Side-chain changes in a nanobody against a plasmid stabilization protein

The target was a plasmid stabilization protein from Rhodospirillales.

Target sequence: MKQLSAMPRADATRLLDRLEEIALAPEVQHPNVLPLVGTPGSFRVRQGDWRAVFSIEEGDVVVERVAHRREVYR

Starting nanobody, numbered sequentially along the chain: DVQLVESGGGLVQPGGSLRLSCAASGRTFSLFAMGWFRQAPGKEREFIGAIMPKYRVKYYALSEKGRFTISRDNSKNTLYLQMNSLRPEDTAVYYCAAQDSLGEFSAGGFDYWGQGTLVTVSS

Co-folded model of the target and the binder:
Amino acid sequence: MKQLSAMPRADATRLLDRLEEIALAPEVQHPNVLPLVGTPGSFRVRQGDWRAVFSIEEGDVVVERVAHRREVYR
Amino acid sequence: DVQLVESGGGLVQPGGSLRLSCAASGRTFSLFAMGWFRQAPGKEREFIGAIMPKYRVKYYALSEKGRFTISRDNSKNTLYLQMNSLRPEDTAVYYCAAQDSLGEFSAGGFDYWGQGTLVTVSS
Repeated sequence: MKQLSAMPRADATRLLDRLEEIALAPEVQHPNVLPLVGTPGSFRVRQGDWRAVFSIEEGDVVVERVAHRREVYR
Repeated sequence: DVQLVESGGGLVQPGGSLRLSCAASGRTFSLFAMGWFRQAPGKEREFIGAIMPKYRVKYYALSEKGRFTISRDNSKNTLYLQMNSLRPEDTAVYYCAAQDSLGEFSAGGFDYWGQGTLVTVSS
């Protein structure tokens, strides 16, 4: 979980607010949100320099990983 | 300025399920990011997962994904941990924790802790 703890606070707040927005209206098309290729039920979102992989479970967003654009997924 | 009390621990057989509760009192519950941790005998406290103040965004430690589910009910000021498919290695004291503002998802980032509830998984 060190990627979230390594984010500048403003970036982390923006990303989490974005994820909350997605969770509140999952049926609406959201900018920069795409299904993750090869992983059914998972999505990716880009917010500024950051990317998050998440899934939606019973209306909640479950964050699986977060990465800066200069890092590979881990 | 928040008090946390875990409950629901006990003895359960392997493969069983158990739901832990964490009752919060004091300051407004909905302002806190909440987390679950556990500590097995002789080991360091281990992060299980966290849920954000608005409860729609969650994060789990990779090893626990799929068996454990965190939820919160802000109307009851209560945090939950649903544990399924329990194994003997899940035996530990389970702690809930809260952080005042968005911070690190590690033990050092949480400001308030409950007393813990013991879960024993044994045949």

All structures and outcomes described here were computed from a structural model and remain unverified by measurement.

The first step changed the binder's arginine 56 to tyrosine and serine 101 to alanine, which was predicted to hinder binding. Arg56, in CDR2, had rested against target Ala23 and hydrogen-bonded to the backbone of Gly59 and Val61, while Ser101, in CDR3, only grazed target Arg9. The variant could not be placed reliably, and the starting nanobody remained the working design.

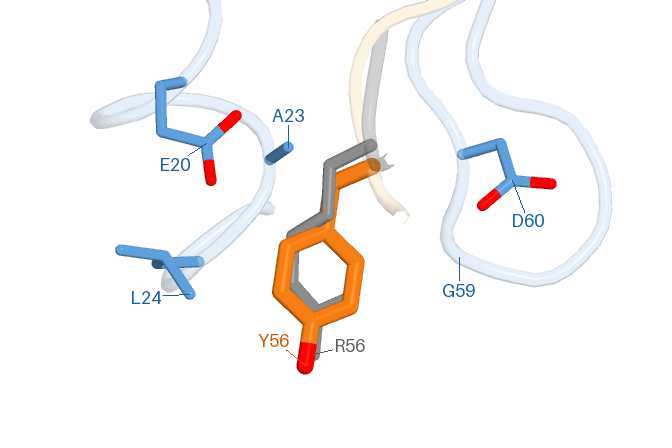
Arginine 56 (gray, old) to tyrosine (orange, new), with target Glu20, Ala23, Gly59 and Asp60 in blue. Each close-up shows one of several predicted models, with close polar atoms joined by dashes; a bond that most other predictions lack is treated as absent in the text.

Applied to the working design, valine 57 to leucine and leucine 102 to asparagine disfavored predicted binding. Val57 had sat against target Leu19 and Glu20, and Leu102 against target Leu16. With no trustworthy pose, the cause stayed open, and both changes were dropped.

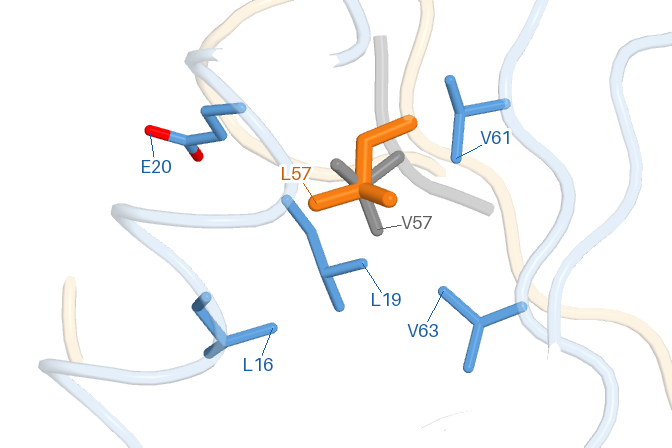
Valine 57 to leucine, with target Leu16, Leu19, Glu20 and Val61.

Methionine 52 to serine with glutamate 104 to phenylalanine amounted to a predicted upgrade to binding. Ser52 kept the contact with target Leu16 and added a hydrogen bond to Glu20, while residue 104 left target Ser5 to lay its new ring on Leu16. The pose shifted: binder Leu102 lost Leu16, but Val57 reached target Val61, and Phe105 reached target Leu15 and Leu19. Better cover of this hydrophobic helix face probably helped. Both changes were kept.

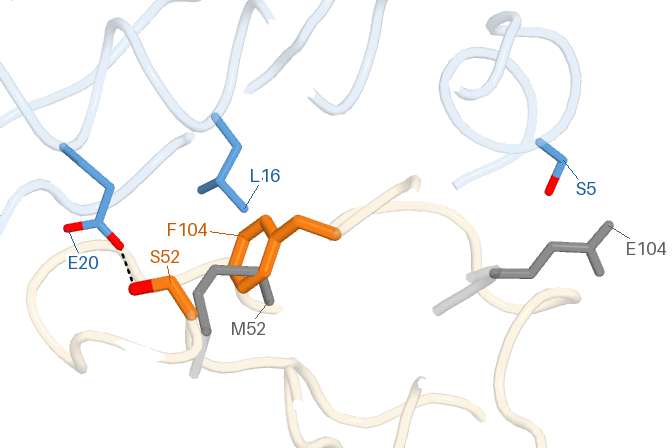
Methionine 52 to serine and glutamate 104 to phenylalanine, with target Ser5, Leu16 and Glu20.

For tyrosine 55 to glycine and leucine 102 to glycine, the computed binding verdict was favorable. Tyr55 had only skimmed the target, and Gly102 gave up the leucine's contacts with target Arg9 and Thr13. Binder Asp111 now formed a salt bridge with Arg9, perhaps because less bulk stood in the way. Both glycines were carried forward.

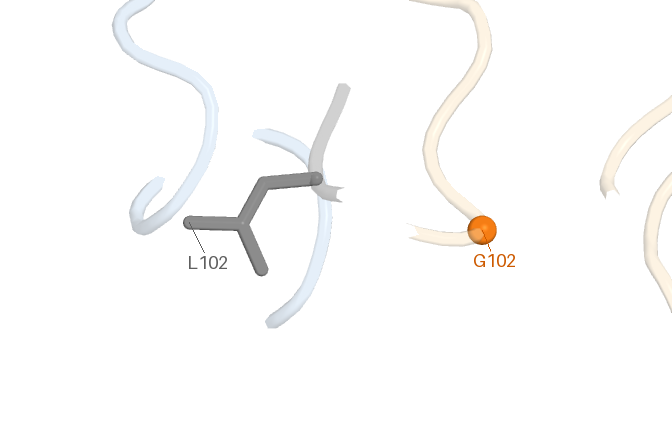
Leucine 102 to glycine, with the old binder laid onto the new pose and no target residue near enough to draw.

Grafting lysine 58 to asparagine and alanine 107 to tryptophan onto the working design greatly loosened its predicted grip. Asn58 kept the backbone hydrogen bonds to target Val61 and Val63 but lost the salt bridge to Asp60, and binder Asp111 parted from Arg9. New contacts, from Trp107 to target Leu4 and binder Lys65 to target Glu64, apparently did not compensate. Neither change was kept.

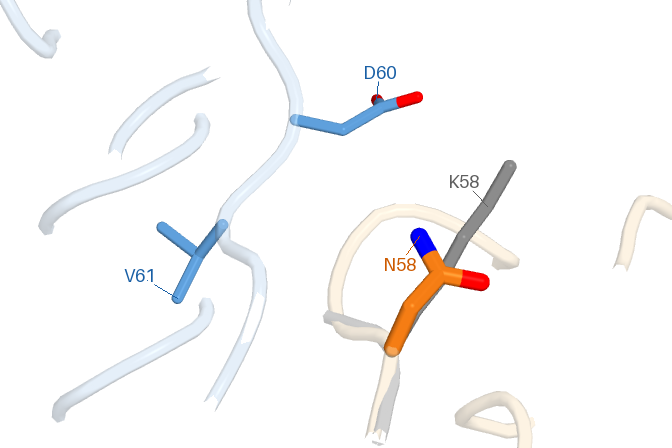
Lysine 58 to asparagine, with target Asp60 and Val61.

With lysine 58 to methionine and glutamine 99 to aspartate, the modelled complex seemed about as tightly bound. Met58 kept the backbone pairing and leaned on target Asp60, while binder Arg56 took over the salt bridge at the cost of its packing against target Ala23 and Leu24. That exchange may explain why the lysine was dispensable here. Asp99 only brushed target Arg9, and the working design stayed as it was.

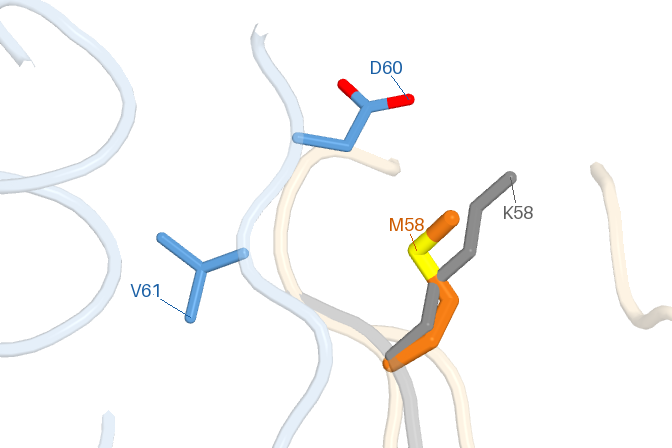
Lysine 58 to methionine, with target Asp60 and Val61.

For this binder, serine 101 to asparagine and phenylalanine 105 to arginine were predicted to hinder binding severely. Phe105 had occupied a hydrophobic patch formed by target Met7, Ala12, Leu15, Leu19, Val63 and Val66. Arginine gave that up and put a positive charge near target Arg9, which lost its bridge to binder Asp111. Residue 101 stayed peripheral, and the pair was discarded.

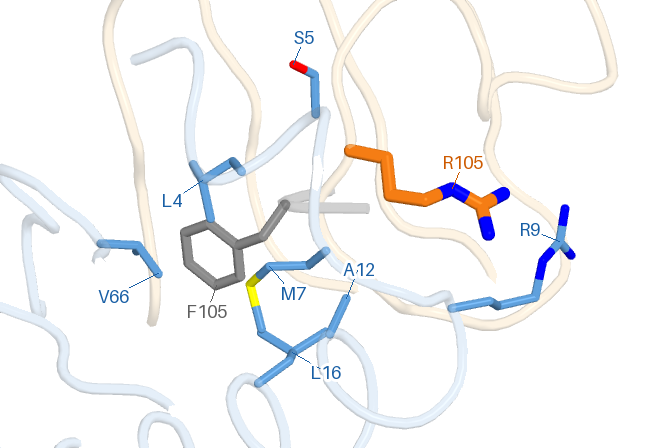
Phenylalanine 105 to arginine, with target Met7, Arg9, Ala12 and Val66.

Applied to the working design, phenylalanine 104 to serine and serine 106 to aspartate disfavored computed binding. Ser104 lost the ring's contact with target Leu16 and scarcely reached Ala12, while residue 106 grazed target Ser5 either way. Uncovering the leucine was a plausible cost, and neither change went forward.

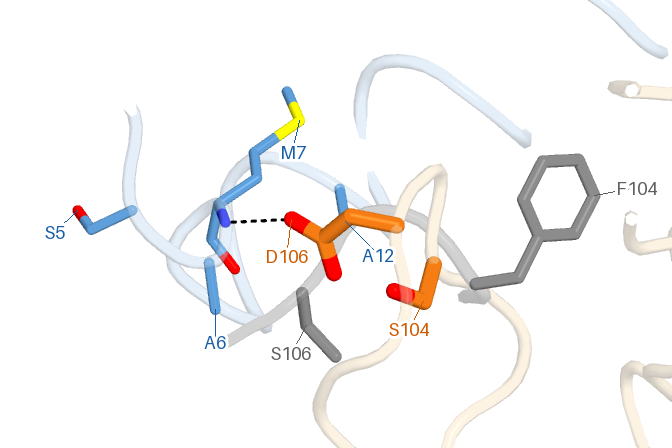
Serine 106 to aspartate and phenylalanine 104 to serine, with the old binder laid onto the new pose beside target Ser5, Met7 and Ala12.

Proline 53 to tyrosine with phenylalanine 105 to arginine was a large predicted downgrade to binding. Tyr53 gained packing on target Leu16 and a hydrogen bond to Asp17, but Arg105 again abandoned the hydrophobic patch and sat near target Arg9. The pair was dropped. Similar losses with different partners pointed toward the arginine, although it was never tried alone.

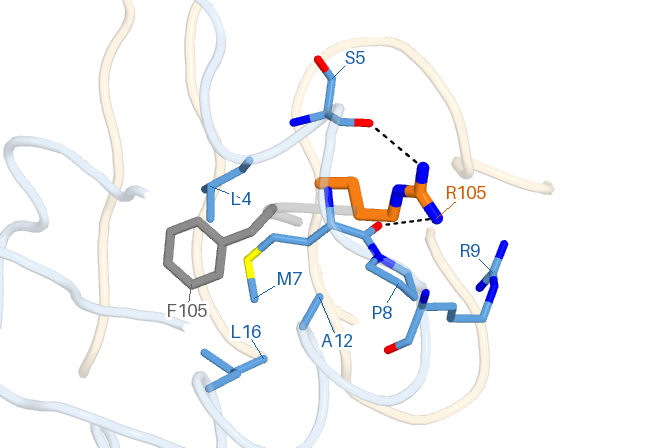
Phenylalanine 105 to arginine, with target Leu4, Met7, Arg9 and Ala12.

On serine 52 to histidine and phenylalanine 104 to methionine, the predicted binding verdict was unfavorable. Both new residues still touched target Leu16, but the hydrogen bond to Glu20 disappeared. Binder Val57 also lost Leu16, and Phe105 lost target Leu15 and Leu19, suggesting a poorer seat on the helix. The working design was retained.

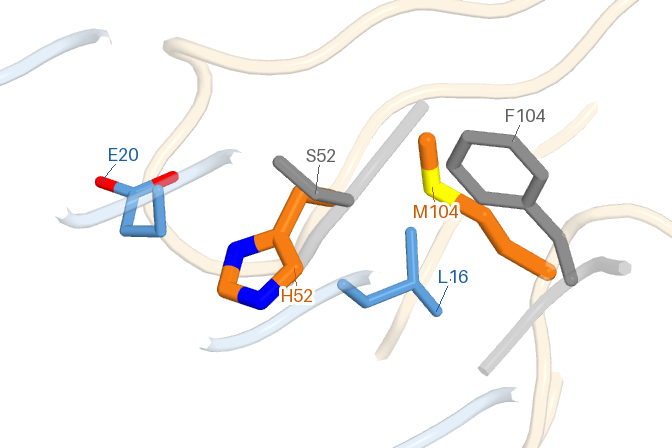
Serine 52 to histidine and phenylalanine 104 to methionine, with target Leu16 and Glu20.

Introducing valine 57 to methionine and glycine 103 to phenylalanine sharply loosened the expected grip. Val57 had nestled among target Leu16, Leu19, Glu20 and Val61, with Gly103 just reaching target Ala12. Either site may have lacked room for more bulk, but no dependable pose emerged to show it. Both changes were set aside.

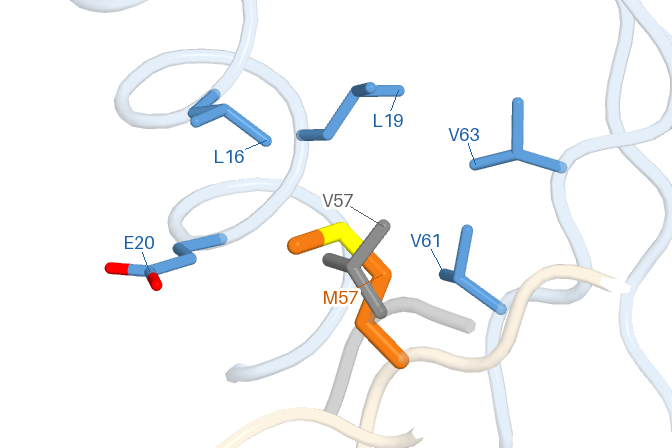
Valine 57 to methionine, with target Leu16, Leu19, Glu20 and Val61.

With tyrosine 59 to glutamate and glycine 102 to aspartate, the modelled complex seemed far more loosely bound. Residue 59 left target Val63 for Gln3 and Leu4, and Asp102 made only glancing contact with target Arg9 despite their opposite charges. Binder Phe105 lost target Leu15, Leu19 and Val63, so the disturbance appeared to reach the hydrophobic center. Neither change was adopted.

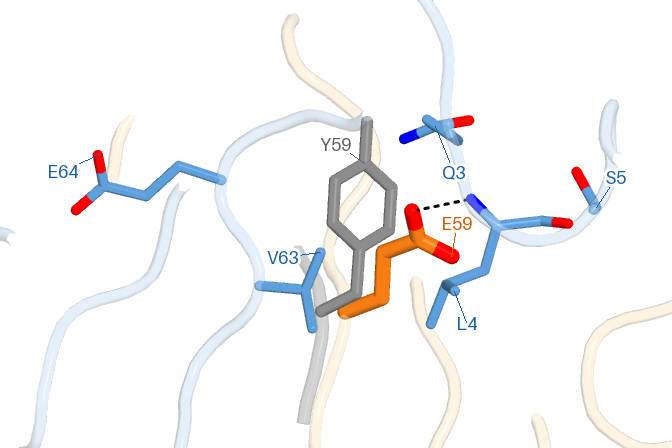
Tyrosine 59 to glutamate, with target Gln3, Leu4 and Val63.

Reverting serine 52 to methionine and glycine 102 to leucine was predicted to hinder binding. Met52 touched target Leu16 but lacked the hydrogen bond to Glu20, and Leu102 merely skimmed the helix. Binder Val57 lost Leu16 and Asp111 lost its bridge to target Arg9, consistent with small residues fitting better here. Serine and glycine stayed.

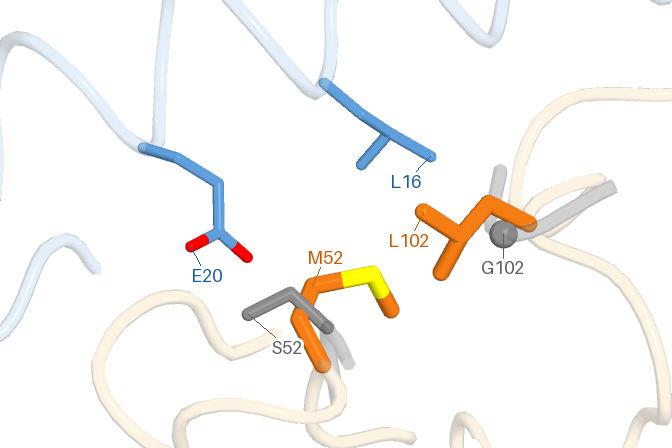
Glycine 102 to leucine and serine 52 to methionine, with target Leu16 and Glu20.

Applied to the working design, lysine 54 to serine and serine 101 to lysine favored predicted binding. Lys54 had hardly engaged target Glu20, whereas Ser54 hydrogen-bonded to it through both side chain and backbone. A short, well-placed donor seemed to suit this carboxylate better than a long, flexible cation. Lys101 added a backbone hydrogen bond with target Arg9, and both changes were kept.

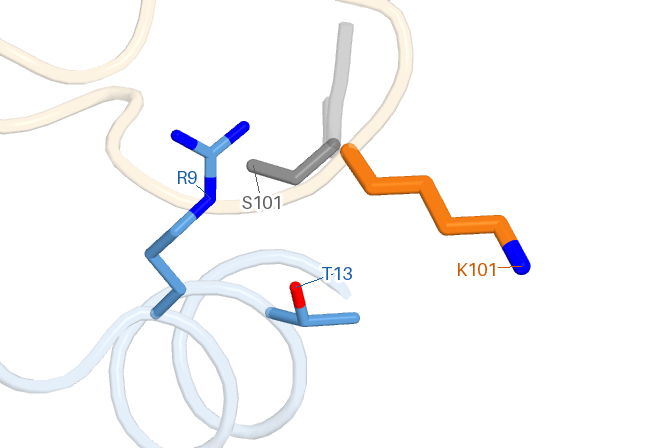
Serine 101 to lysine, with target Arg9 and Thr13.

Tyrosine 59 to histidine with phenylalanine 110 to tyrosine counted as a computed upgrade to binding. His59 held on to target Val63 and exchanged Leu4 for Met1, while residue 110 made no lasting contact before or after. Elsewhere, binder Asp100 formed a salt bridge with target Arg9, and Lys101 lay across target Leu16 to pair with Asp17. These charge pairs may have supplied the gain, though the contacts did not reveal how they arose. Both changes joined the working design.

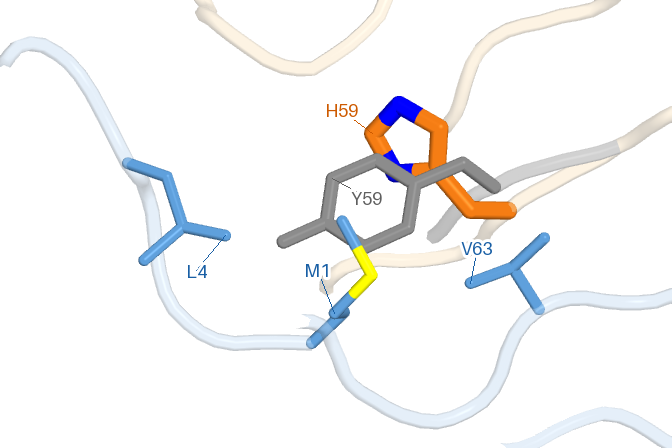
Tyrosine 59 to histidine, with target Met1, Leu4 and Val63.

For lysine 101 to asparagine and glycine 102 to serine, the predicted binding verdict was strongly unfavorable. Shorter and uncharged, Asn101 lost both target Leu16 and Asp17, and Ser102 added nothing new. Binder Asp100 also lost target Arg9, and Ser52 lost Leu16. The lysine's reach and charge probably both mattered, and the pair was rejected.

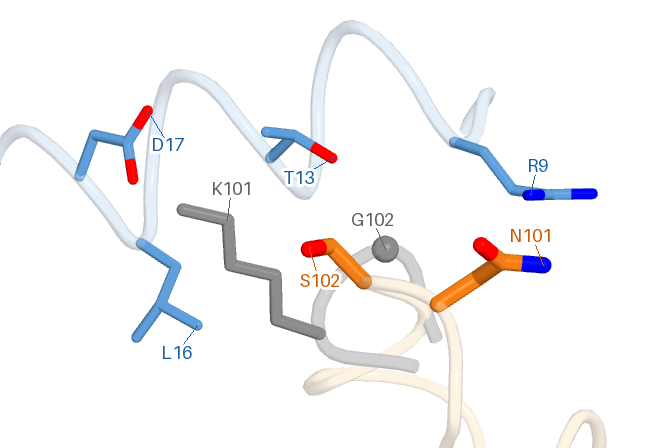
Glycine 102 to serine and lysine 101 to asparagine, with target Arg9, Thr13, Leu16 and Asp17.

Grafting glycine 55 to histidine and lysine 58 to threonine onto the working design greatly weakened its modelled grip. Gly55 had lain beside target Asp60, to which Lys58 was bridged while its backbone paired with the target strand. The variant gave no reliable pose to explain the loss and was not kept.

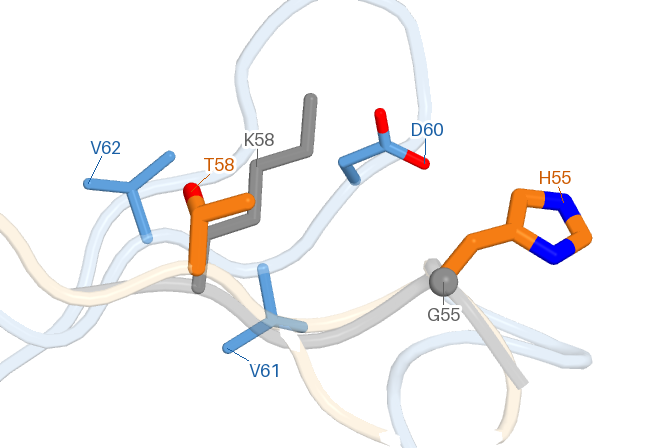
Lysine 58 to threonine and glycine 55 to histidine, with the variant laid onto the earlier design's pose beside target Asp60, Val61 and Val62.

With serine 52 to methionine and arginine 56 to glycine, the predicted complex seemed much more loosely bound. Met52 again lacked the hydrogen bond to target Glu20. Gly56 kept its backbone bond to target Val61 but had no side chain to cover Ala23 and Leu24. Binder Val57, His59 and Phe105 each lost some packing too, and both changes were dropped.

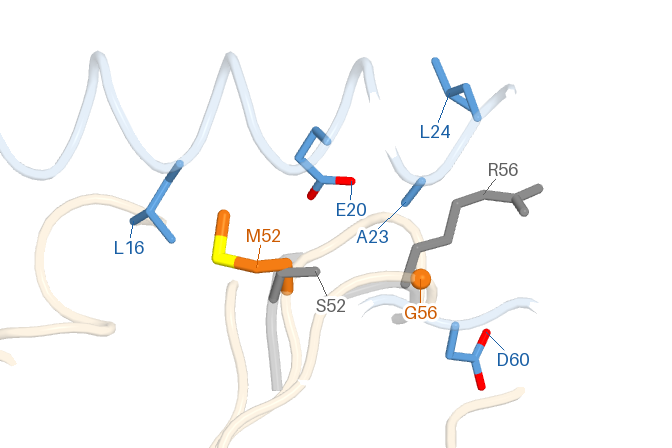
Arginine 56 to glycine and serine 52 to methionine, with target Leu16, Glu20, Ala23 and Leu24.

The best design overall carried Ser52, Ser54, Gly55, His59, Lys101, Gly102, Phe104 and Tyr110, and was predicted to bind far better than the starting nanobody.

Final sequence: DVQLVESGGGLVQPGGSLRLSCAASGRTFSLFAMGWFRQAPGKEREFIGAISPSGRVKHYALSEKGRFTISRDNSKNTLYLQMNSLRPEDTAVYYCAAQDKGGFFSAGGYDYWGQGTLVTVSS

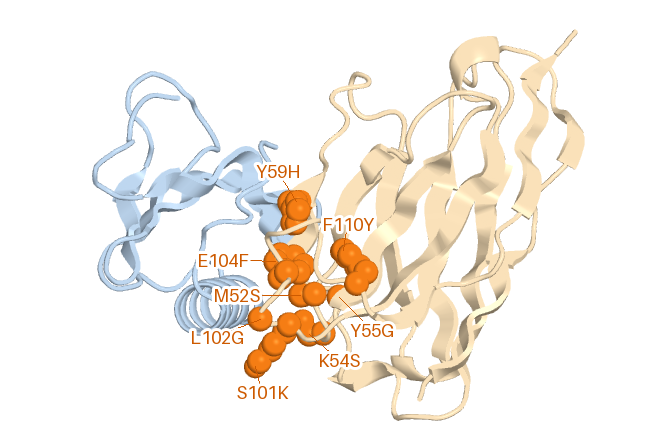
The whole final complex, with the target pale blue, the binder pale orange and side chains that differ from the start as orange spheres.

Since changes came in pairs, preferences at single positions remained inferences. The predictions favored a hydrophobic center, with binder Phe105 in the patch between the target's helix and strand, Phe104 over target Leu16, and a compact valine at 57. They also favored backbone pairing of binder 56 and 58 with the target strand at Val61 and Val63, supported by long side chains, one of them offering a positive charge to target Asp60. Around that center, the preferred binder had serines at 52 and 54 for target Glu20, His59 against target Met1 and Val63, Asp100 for target Arg9, Lys101 for target Asp17, and glycines at 55 and 102. The predictions argued against arginine at 105, larger residues at 52, 57 or 102, glutamate at 59, replacing Arg56, and short polar substitutes for Lys58 or Lys101.